A tyrosine stands out from a helix near the amino terminus of a Pseudomonas restriction endonuclease, offering a broad aromatic face and a hydroxyl group. This enzyme is the target for a helical minibinder of 73 residues. All structures and binding effects described here are computed, and none has been tested by experiment.

The target sequence is: MPSSVARARAYAFYRQEGRCYYCDYPMYVTSPRKYAQLYGCSRQQALQMQCTAEHLVAKCEGGSNRPSNIAAACKVCNVRRHQGKVALPPQAYRELVQSKVMEGRWHPFRLAGSVVQP

The starting binder is: DEEERKKRNKRILPRMFTWFQIFIAAKKFDPPKKIRKFVKKQFLALAKQFKANGGSSVEEEVFDEEDLAILED

Folding the sequences together gives this model.
């Protein structure tokens, strides 16, 4: 049976129009090669933009698998939020990420401005 | 104008890819017919614009016959 997390991720992805909850970059579920071709990045770089299920309150902190606690976030944002000893609350982390994206210091690659903007 | 056409198509094709990805992700969990139809409609509207702007066969290689068959399912 498909997990409730996988279902919640799919609906979050739809609600977010395919964009990361934190960095606002487009994501993919399949086909990193096609993503790389379309956005002019390497396949290695495209792997970082895979859509993942993001627990807004982490599971280890008691976060549920309910849709209200699941966002769609790219791999790089999800991994980086949970690498430290204390994860920032989602809203604070979003503000941090958005600031670094504007400075060009978040993603390991640069996408063309017109292609990145919706 | 050819430069303007290229600009529009460069913006259209990634959006088509995104709505296709949304369709694949949603279809896996048997979504309400309304959502499935809406997402498919978004993709097809963009595909129509791409074609009207003279989209080339190179751009069509991003969506092969297997991809397009998924939309019909």
């Amino acid at each position: 049976m498909p997990s409730s997390v996988a279902r919640a991720r799919a609906y979050a992805f739809y609600r977010q129009e395919g964009r990361c909850y934190y960095c606002d970059y487009p994501m993919y579920v399949t086909s990193p090669r096609k993503y790389a071709q379309l956005y002019g990045c390497s396949r290695q770089q495209a792997l970082q933009m895979q859509c993942t299920a993001e627990h807004l309150v982490a599971k280890c902190e008691g976060g549920s698998n309910r849709p209200s606690n699941i966002a769609a976030a790219c791999k790089v944002c999800n991994v980086r939020r949970h690498q430290g000893k204390v994860a920032l609350p989602p809203q604070a982390y979003r503000e941090l990420v958005q600031s670094k994206v504007m400075e060009g210091r978040w993603h390991p690659f640069r996408l063309a401005g017109s292609v990145v903007q919706p | 104008d050819e430069e303007e056409r290229k600009k529009r198509n460069k913006r259209i094709l990634p959006r088509m890819f995104t709505w296709f990805q949304i369709f694949i992700a949603a279809k896996k969990f048997d979504p309400p017919k309304k959502i499935r139809k809406f997402v498919k409609k978004q993709f097809l509207a963009l595909a129509k614009q791409f074609k009207a702007n003279g989209g080339s066969s190179v751009e069509e290689e991003v969506f092969d016959e297997e991809d397009l068959a998924i939309l019909e399912d």

That tyrosine, Tyr14, meets the binder's Ile22, Ile35, Phe38 and Val39. The site extends across the target's Tyr28 to Ser31 loop and onto a helix bearing Lys34, Tyr35, Leu38 and Tyr39. Each variant is made from, and compared with, the parent sequence, meaning the best design up to that point. Mutations always refer to the binder.

Val39, in the binder's second helix, rests against target Tyr14. It is through V39M that the binder is first modified, and its predicted affinity holds steady. Methionine keeps the tyrosine contact, while binder Ile24 gains one with target Thr30. The longer side chain finds no new partner and apparently offers little over valine, so the parent sequence stands.

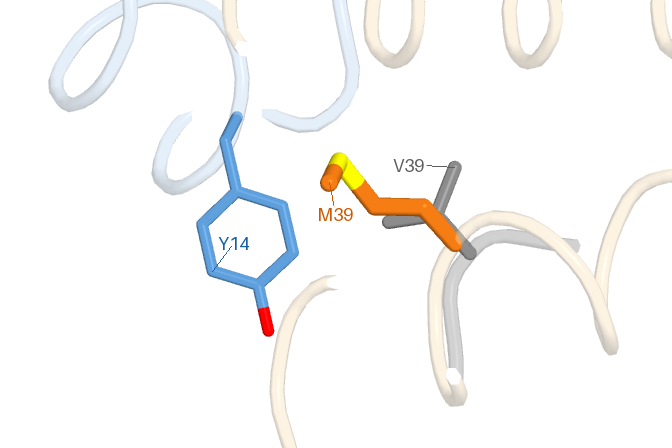
V39M beside target Tyr14, with the old side chain in gray, the new one in orange and target residues in blue. The close-ups each come from a single predicted structure, whose polar contacts are dashed; the text follows the consensus of the predictions, so the two can differ.

A25F enlarges an alanine in the first helix that only grazes target Ala10, Phe13 and Val29. Predicted binding by this variant trails that of the parent sequence. The ring packs against those residues and Arg9, but binder Gln21 loses a hydrogen bond to target Thr30 while gaining one to the Met27 backbone. The added bulk may disturb its polar neighbor, and alanine is retained.

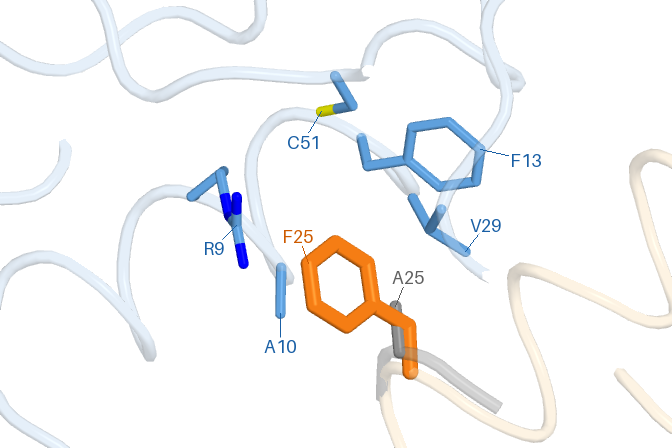
A25F among target Arg9, Ala10, Phe13 and Val29.

T18Q and V62N come together. Binder Thr18 brushes target Glu17, Gly18, Pro26 and Tyr39, while Val62, in the third helix, touches target Leu38 and makes a backbone hydrogen bond to Lys34. The model says the pair weakens the interface. Gln18 remains peripheral, and Asn62 trades the valine's contacts for a backbone hydrogen bond to target Arg33. Target Lys34 switches its salt bridge from binder Asp67 to Glu61. This rearrangement may be the cost, though neither mutation is tested alone, and both are dropped.

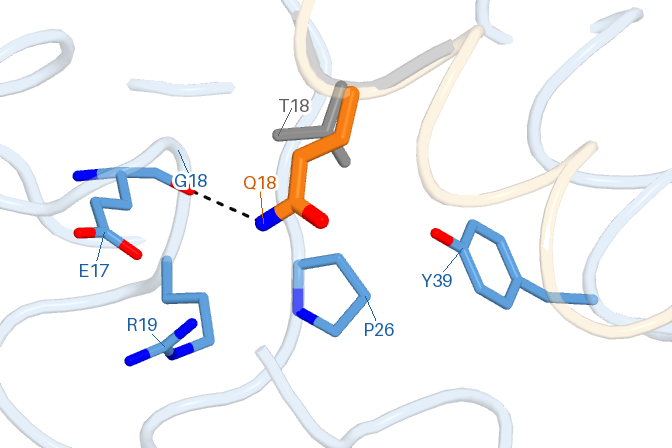
T18Q near target Glu17, Gly18, Arg19, Pro26 and Tyr39.

K10V replaces a lysine with no stable target contact, and F29W enlarges a ring lying against target Pro2, Ala6, Arg7 and Ala10. If we introduce both into the first helix, we see steady binding in the prediction. Tryptophan keeps the alanines and exchanges Pro2 and Arg7 for target Arg9 and Val29, plausibly an even trade. Neither mutation is kept.

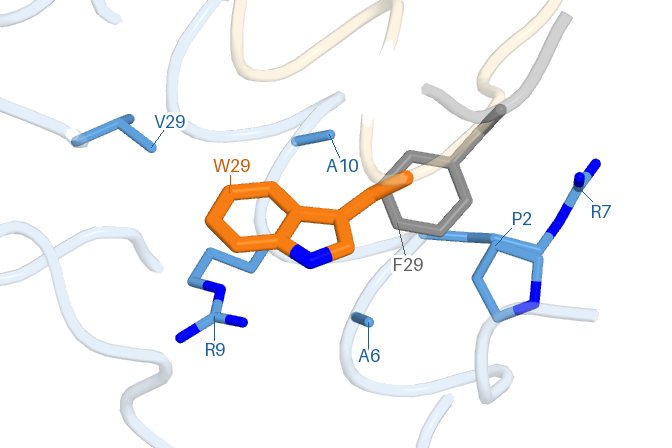
F29W with target Pro2, Ala6, Arg7, Arg9, Ala10 and Val29.

F17M and I22L also alter the first helix. Binder Phe17 contacts target Tyr28, Ser31, Lys34, Tyr35 and Leu38, and Ile22 covers target Phe13, Tyr14, Glu17 and Gly18. Computed binding after these mutations is weaker. Methionine gives up Tyr28 and Ser31, leucine gives up Gly18, and binder Gln21 loses a hydrogen bond to target Thr30. The altered shapes may seat the helix less well despite some new packing elsewhere, but the loss cannot be assigned to either. The parent sequence is unchanged.

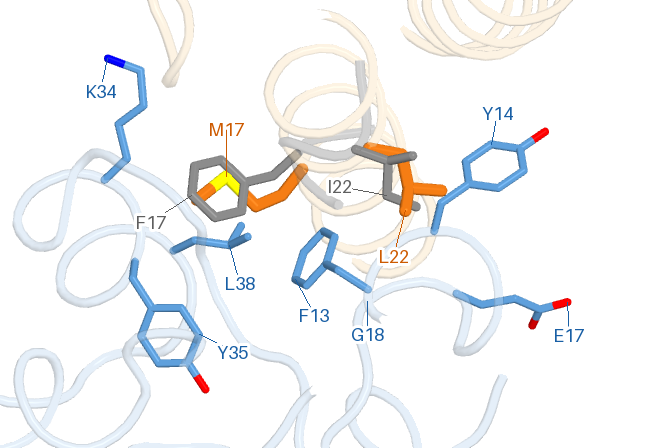
F17M and I22L with target Phe13, Tyr14, Glu17, Gly18, Lys34, Tyr35 and Leu38.

Binder Gln21 lies against target Phe13 and Tyr28, hydrogen bonding to the Val29 and Thr30 backbone and to the Thr30 side chain. A turn away, Ala25 makes only glancing contact. Through Q21E and A25S the binder is modified at both places, and its predicted affinity rises. Glu21 keeps those hydrogen bonds and packs against Phe13 and Thr30, while Ser25 hydrogen bonds to target Arg9 and touches Phe13 and Val29. A carboxylate is a strong acceptor for backbone NH groups, and serine adds a hydroxyl with little bulk, so either could contribute. Both enter the parent sequence.

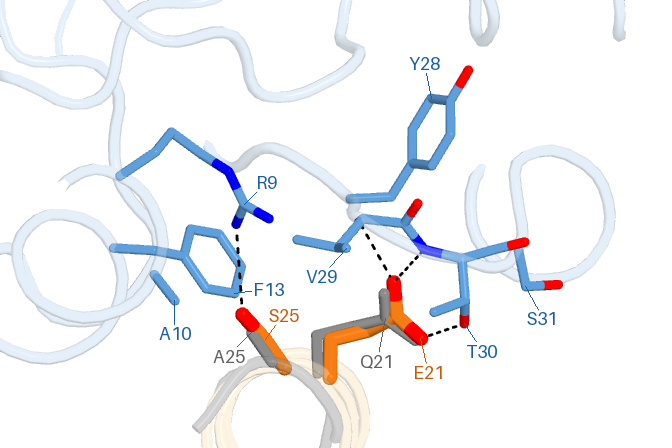
Q21E and A25S with target Arg9, Phe13 and the Tyr28 to Ser31 loop.

F29Y adds a hydroxyl to the ring beside target Pro2, Ala6, Arg7 and Ala10, and I35V trims a second-helix side chain touching target Tyr14. Modeled binding by this variant resembles that of the parent sequence. Both replacements keep the same partners, which probably explains the even result, and neither is adopted.

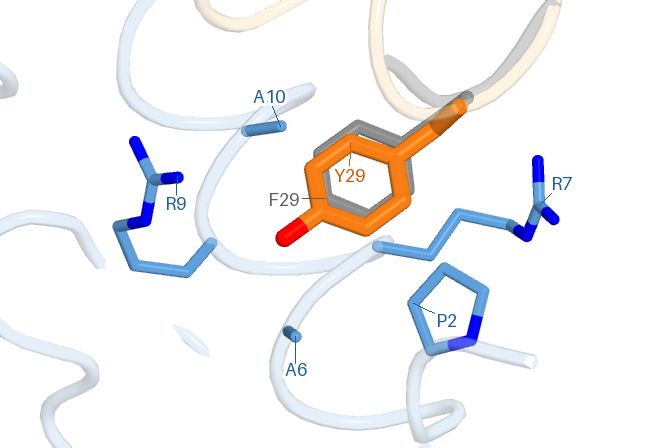
F29Y beside target Pro2, Ala6, Arg7, Arg9 and Ala10.

D30E and P31L change the loop between the binder's first two helices, where neither original residue has a lasting target contact. The model says they strengthen the interface. Glu30 reaches target Pro2, Leu31 settles against Ala10 and Tyr11, and binder Pro32 and Ile35 also meet that tyrosine. Covering more nonpolar surface seems to outweigh the loss of the hydrogen bond from binder Ser25 to target Arg9. The mutations are carried forward together, their separate shares unknown.

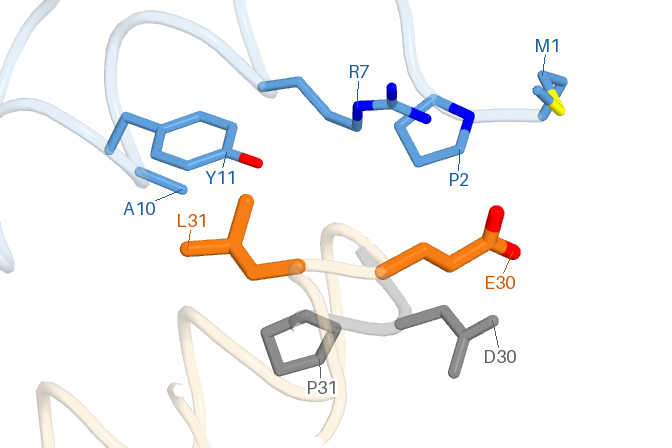
D30E and P31L near target Met1, Pro2, Arg7, Ala10 and Tyr11.

Binder Phe17 now lies among target Tyr28, Lys34, Tyr35 and Leu38. If we introduce F17Y, we can expect much the same binding. Tyrosine gains a hydrogen bond to the target's Ser31 backbone but loses the Tyr28 contact. A hydroxyl must shed water to bond at an interface, so the net return may be small. Phenylalanine stays.

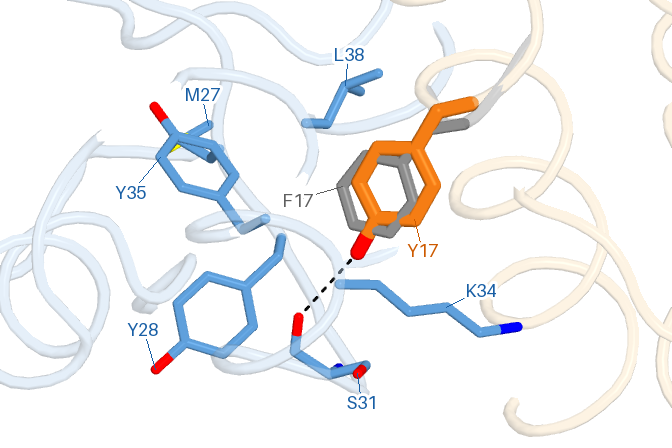
F17Y among target Tyr28, Ser31, Lys34, Tyr35 and Leu38.

P14Q replaces a proline within the first helix that touches target Tyr39. Binding after this mutation is predicted to be stronger. Glutamine keeps that contact, packs against target Leu38 and hydrogen bonds to its backbone. Binder Lys10 also reaches Leu38, and Glu21 meets target Tyr28. Carbonyls near the end of a helix often lack partners, so an amide donor plausibly suits this spot, and removing proline may also steady the binder's own helix. Gln14 joins the parent sequence.

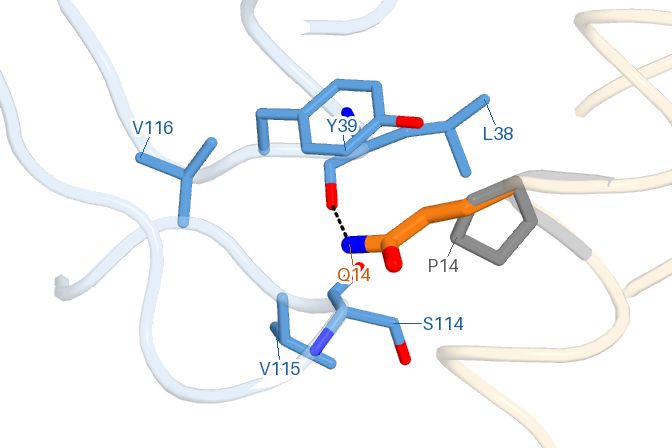
P14Q with target Leu38, Tyr39, Ser114 and Val115.

Binder Phe29 at this stage touches target Pro2, Ala6, Arg9 and Ala10 and makes a backbone hydrogen bond to Arg7. It is through F29N that the ring is removed, and predicted affinity holds steady. Asparagine preserves all of these contacts except Arg9, suggesting that the position does not need an aromatic group. The mutation is not retained.

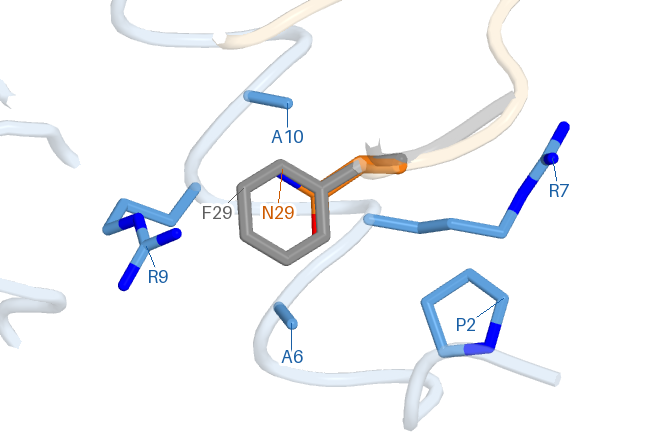
F29N beside target Pro2, Ala6, Arg7, Arg9 and Ala10.

F17L and F38H replace two binder rings, the first against target Tyr28, Lys34, Tyr35 and Leu38, the second against Tyr14. Computed binding by this variant is close to that of the parent sequence. Leucine loses only Tyr28, and histidine keeps the Tyr14 contact while adding a hydrogen bond to it. Each seems an adequate substitute, although this pair alone cannot exclude offsetting effects. Neither is taken up.

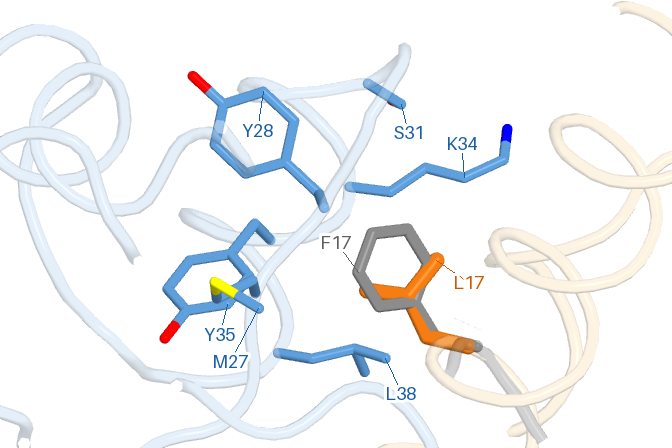
F17L among target Tyr28, Ser31, Lys34, Tyr35 and Leu38.

E21F replaces the glutamate that now hydrogen bonds to the target backbone at Val29, Thr30 and Ser31 and to the Thr30 side chain, while F38I replaces the ring on target Tyr14. According to the model, the combination weakens the interface. Phe21 still touches target Phe13 and Tyr28 but makes none of those bonds, Ile38 scarcely reaches Tyr14, and binder Phe17 slips from target Tyr28 and Tyr35. Losing the polar anchor is a likely cause, though poorer packing at position 38 may contribute. Both are discarded.

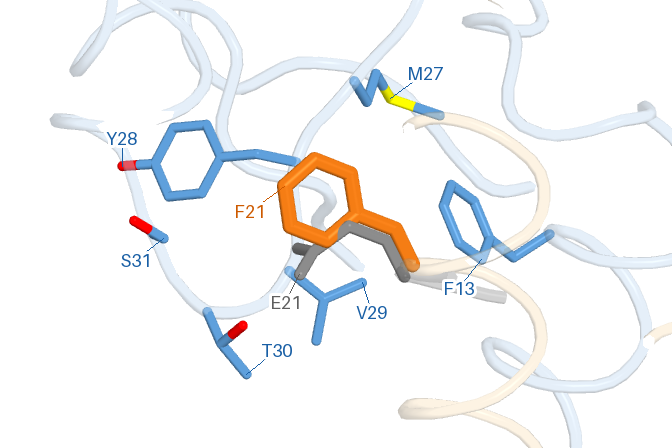
E21F with target Phe13 and the Met27 to Ser31 loop.

F38H is next made alone, exchanging the phenyl ring on target Tyr14 for an imidazole. Predicted binding after the mutation is about the same. Histidine again packs against the tyrosine and hydrogen bonds to it, perhaps just repaying the cost of burying a more polar ring. The parent sequence keeps Phe38.

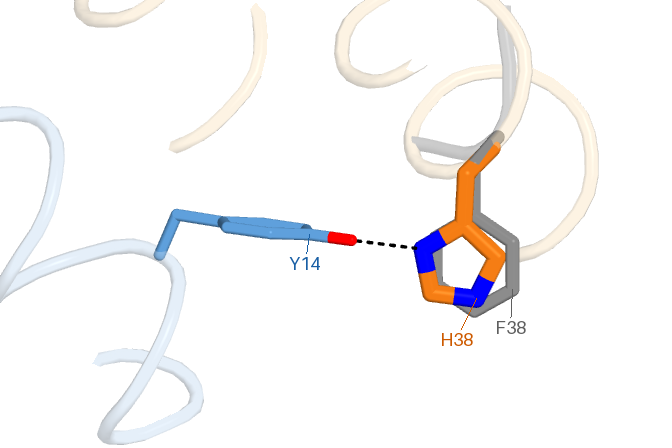
F38H beside target Tyr14.

Glu66, in the binder's fourth helix, has no persistent partner on the target. When the binder is modified through E66A, its computed affinity stays level. Alanine likewise makes no steady contact, and binder Lys10 loses its hold on target Leu38 without evident penalty. The glutamate stays, though its charge appears dispensable for binding.

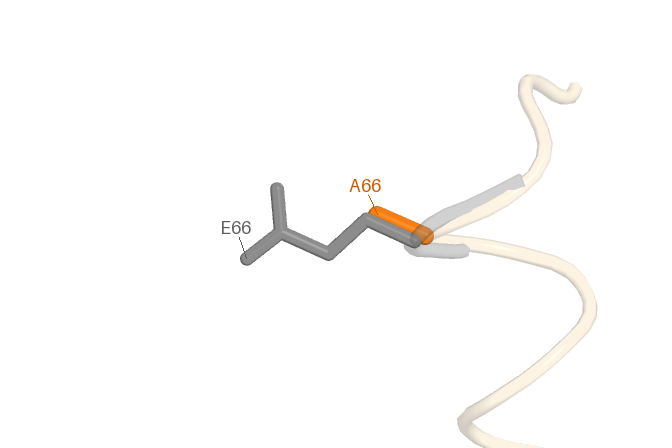
E66A, with no target residue close enough to be drawn.

F17L returns to the site formed by target Tyr28, Lys34, Tyr35 and Leu38, now with K51I at a second-helix position that does not engage the target. Predicted binding by this variant resembles that of the parent sequence. Leu17 again keeps all but Tyr28, and Ile51 finds no partner. An aliphatic side chain thus seems sufficient at position 17, but neither mutation is carried forward.

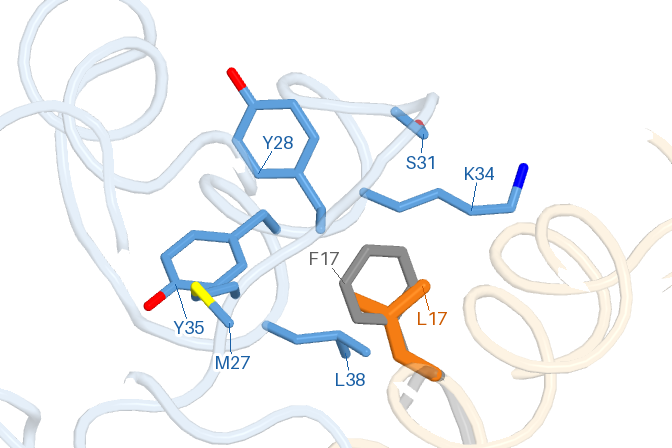
F17L with target Met27, Tyr28, Ser31, Lys34, Tyr35 and Leu38.

K10L and F38H change binder residues resting on target Leu38 and Tyr14, respectively. The model says they leave the strength of the interface intact. Leu10 only skims target Leu38 and Gly113, while His38 repeats its packing and hydrogen bond with Tyr14. The lysine's contact is probably a minor one, and the parent sequence remains.

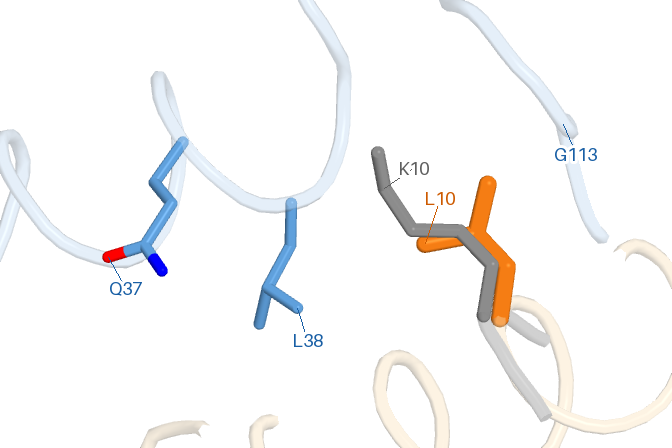
K10L near target Gln37, Leu38 and Gly113.

Glu72 lies near the binder's carboxyl terminus without a stable target contact. If we introduce E72Y, what we see in the model is steady binding. Tyrosine also fails to engage the target, presumably because it is too distant, and it is not kept.

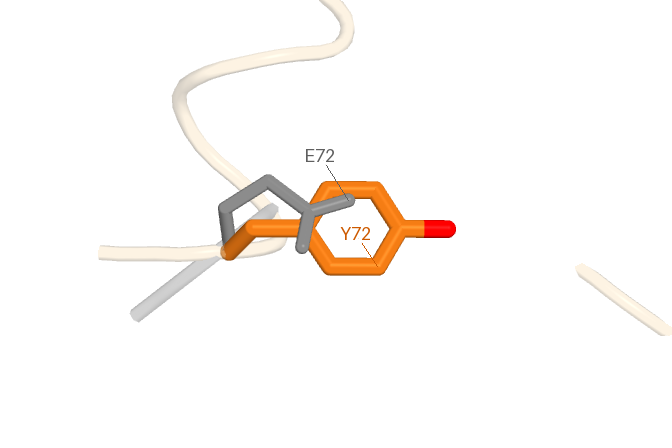
E72Y, with no target residue near enough to appear.

The best design overall carries P14Q, Q21E, A25S, D30E and P31L. It is predicted to bind far better than the starting binder, and its interface is modeled with confidence.

Its sequence is: DEEERKKRNKRILQRMFTWFEIFISAKKFELPKKIRKFVKKQFLALAKQFKANGGSSVEEEVFDEEDLAILED

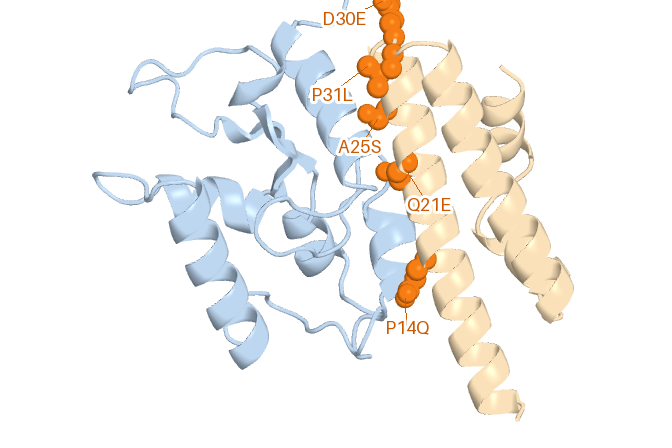
The final complex, with the target in pale blue, the binder in pale orange and the side chains that differ from the start as orange spheres.

Against this target, the predictions favor polar side chains that reach the target backbone, set among nonpolar contacts. Glutamine at binder position 14, bonded to target Leu38, is the only gain traced to a single mutation. Glutamate at 21 engages the target's Val29 to Ser31 loop and is favored together with a small serine at 25. Glutamate at 30 and leucine at 31, also favored as a pair, extend the interface over target Pro2, Ala10 and Tyr11.

Around these, the favored design keeps Ile22 against target Phe13 and Tyr14, and surrounds that tyrosine with nonpolar side chains at 35 and 39 and a ring, phenylalanine or histidine, at 38. Position 17 accepts phenylalanine, tyrosine or leucine, and position 29 tolerates both large rings and asparagine. The changes tried at 51, 66 and 72 bring no predicted benefit. The predictions disfavor a bulky ring at 25, even though it adds contacts. With less certainty about the individual causes, they also disfavor the pairs T18Q with V62N, F17M with I22L, and E21F with F38I, each of which disturbs established hydrogen bonds along with the packing around them.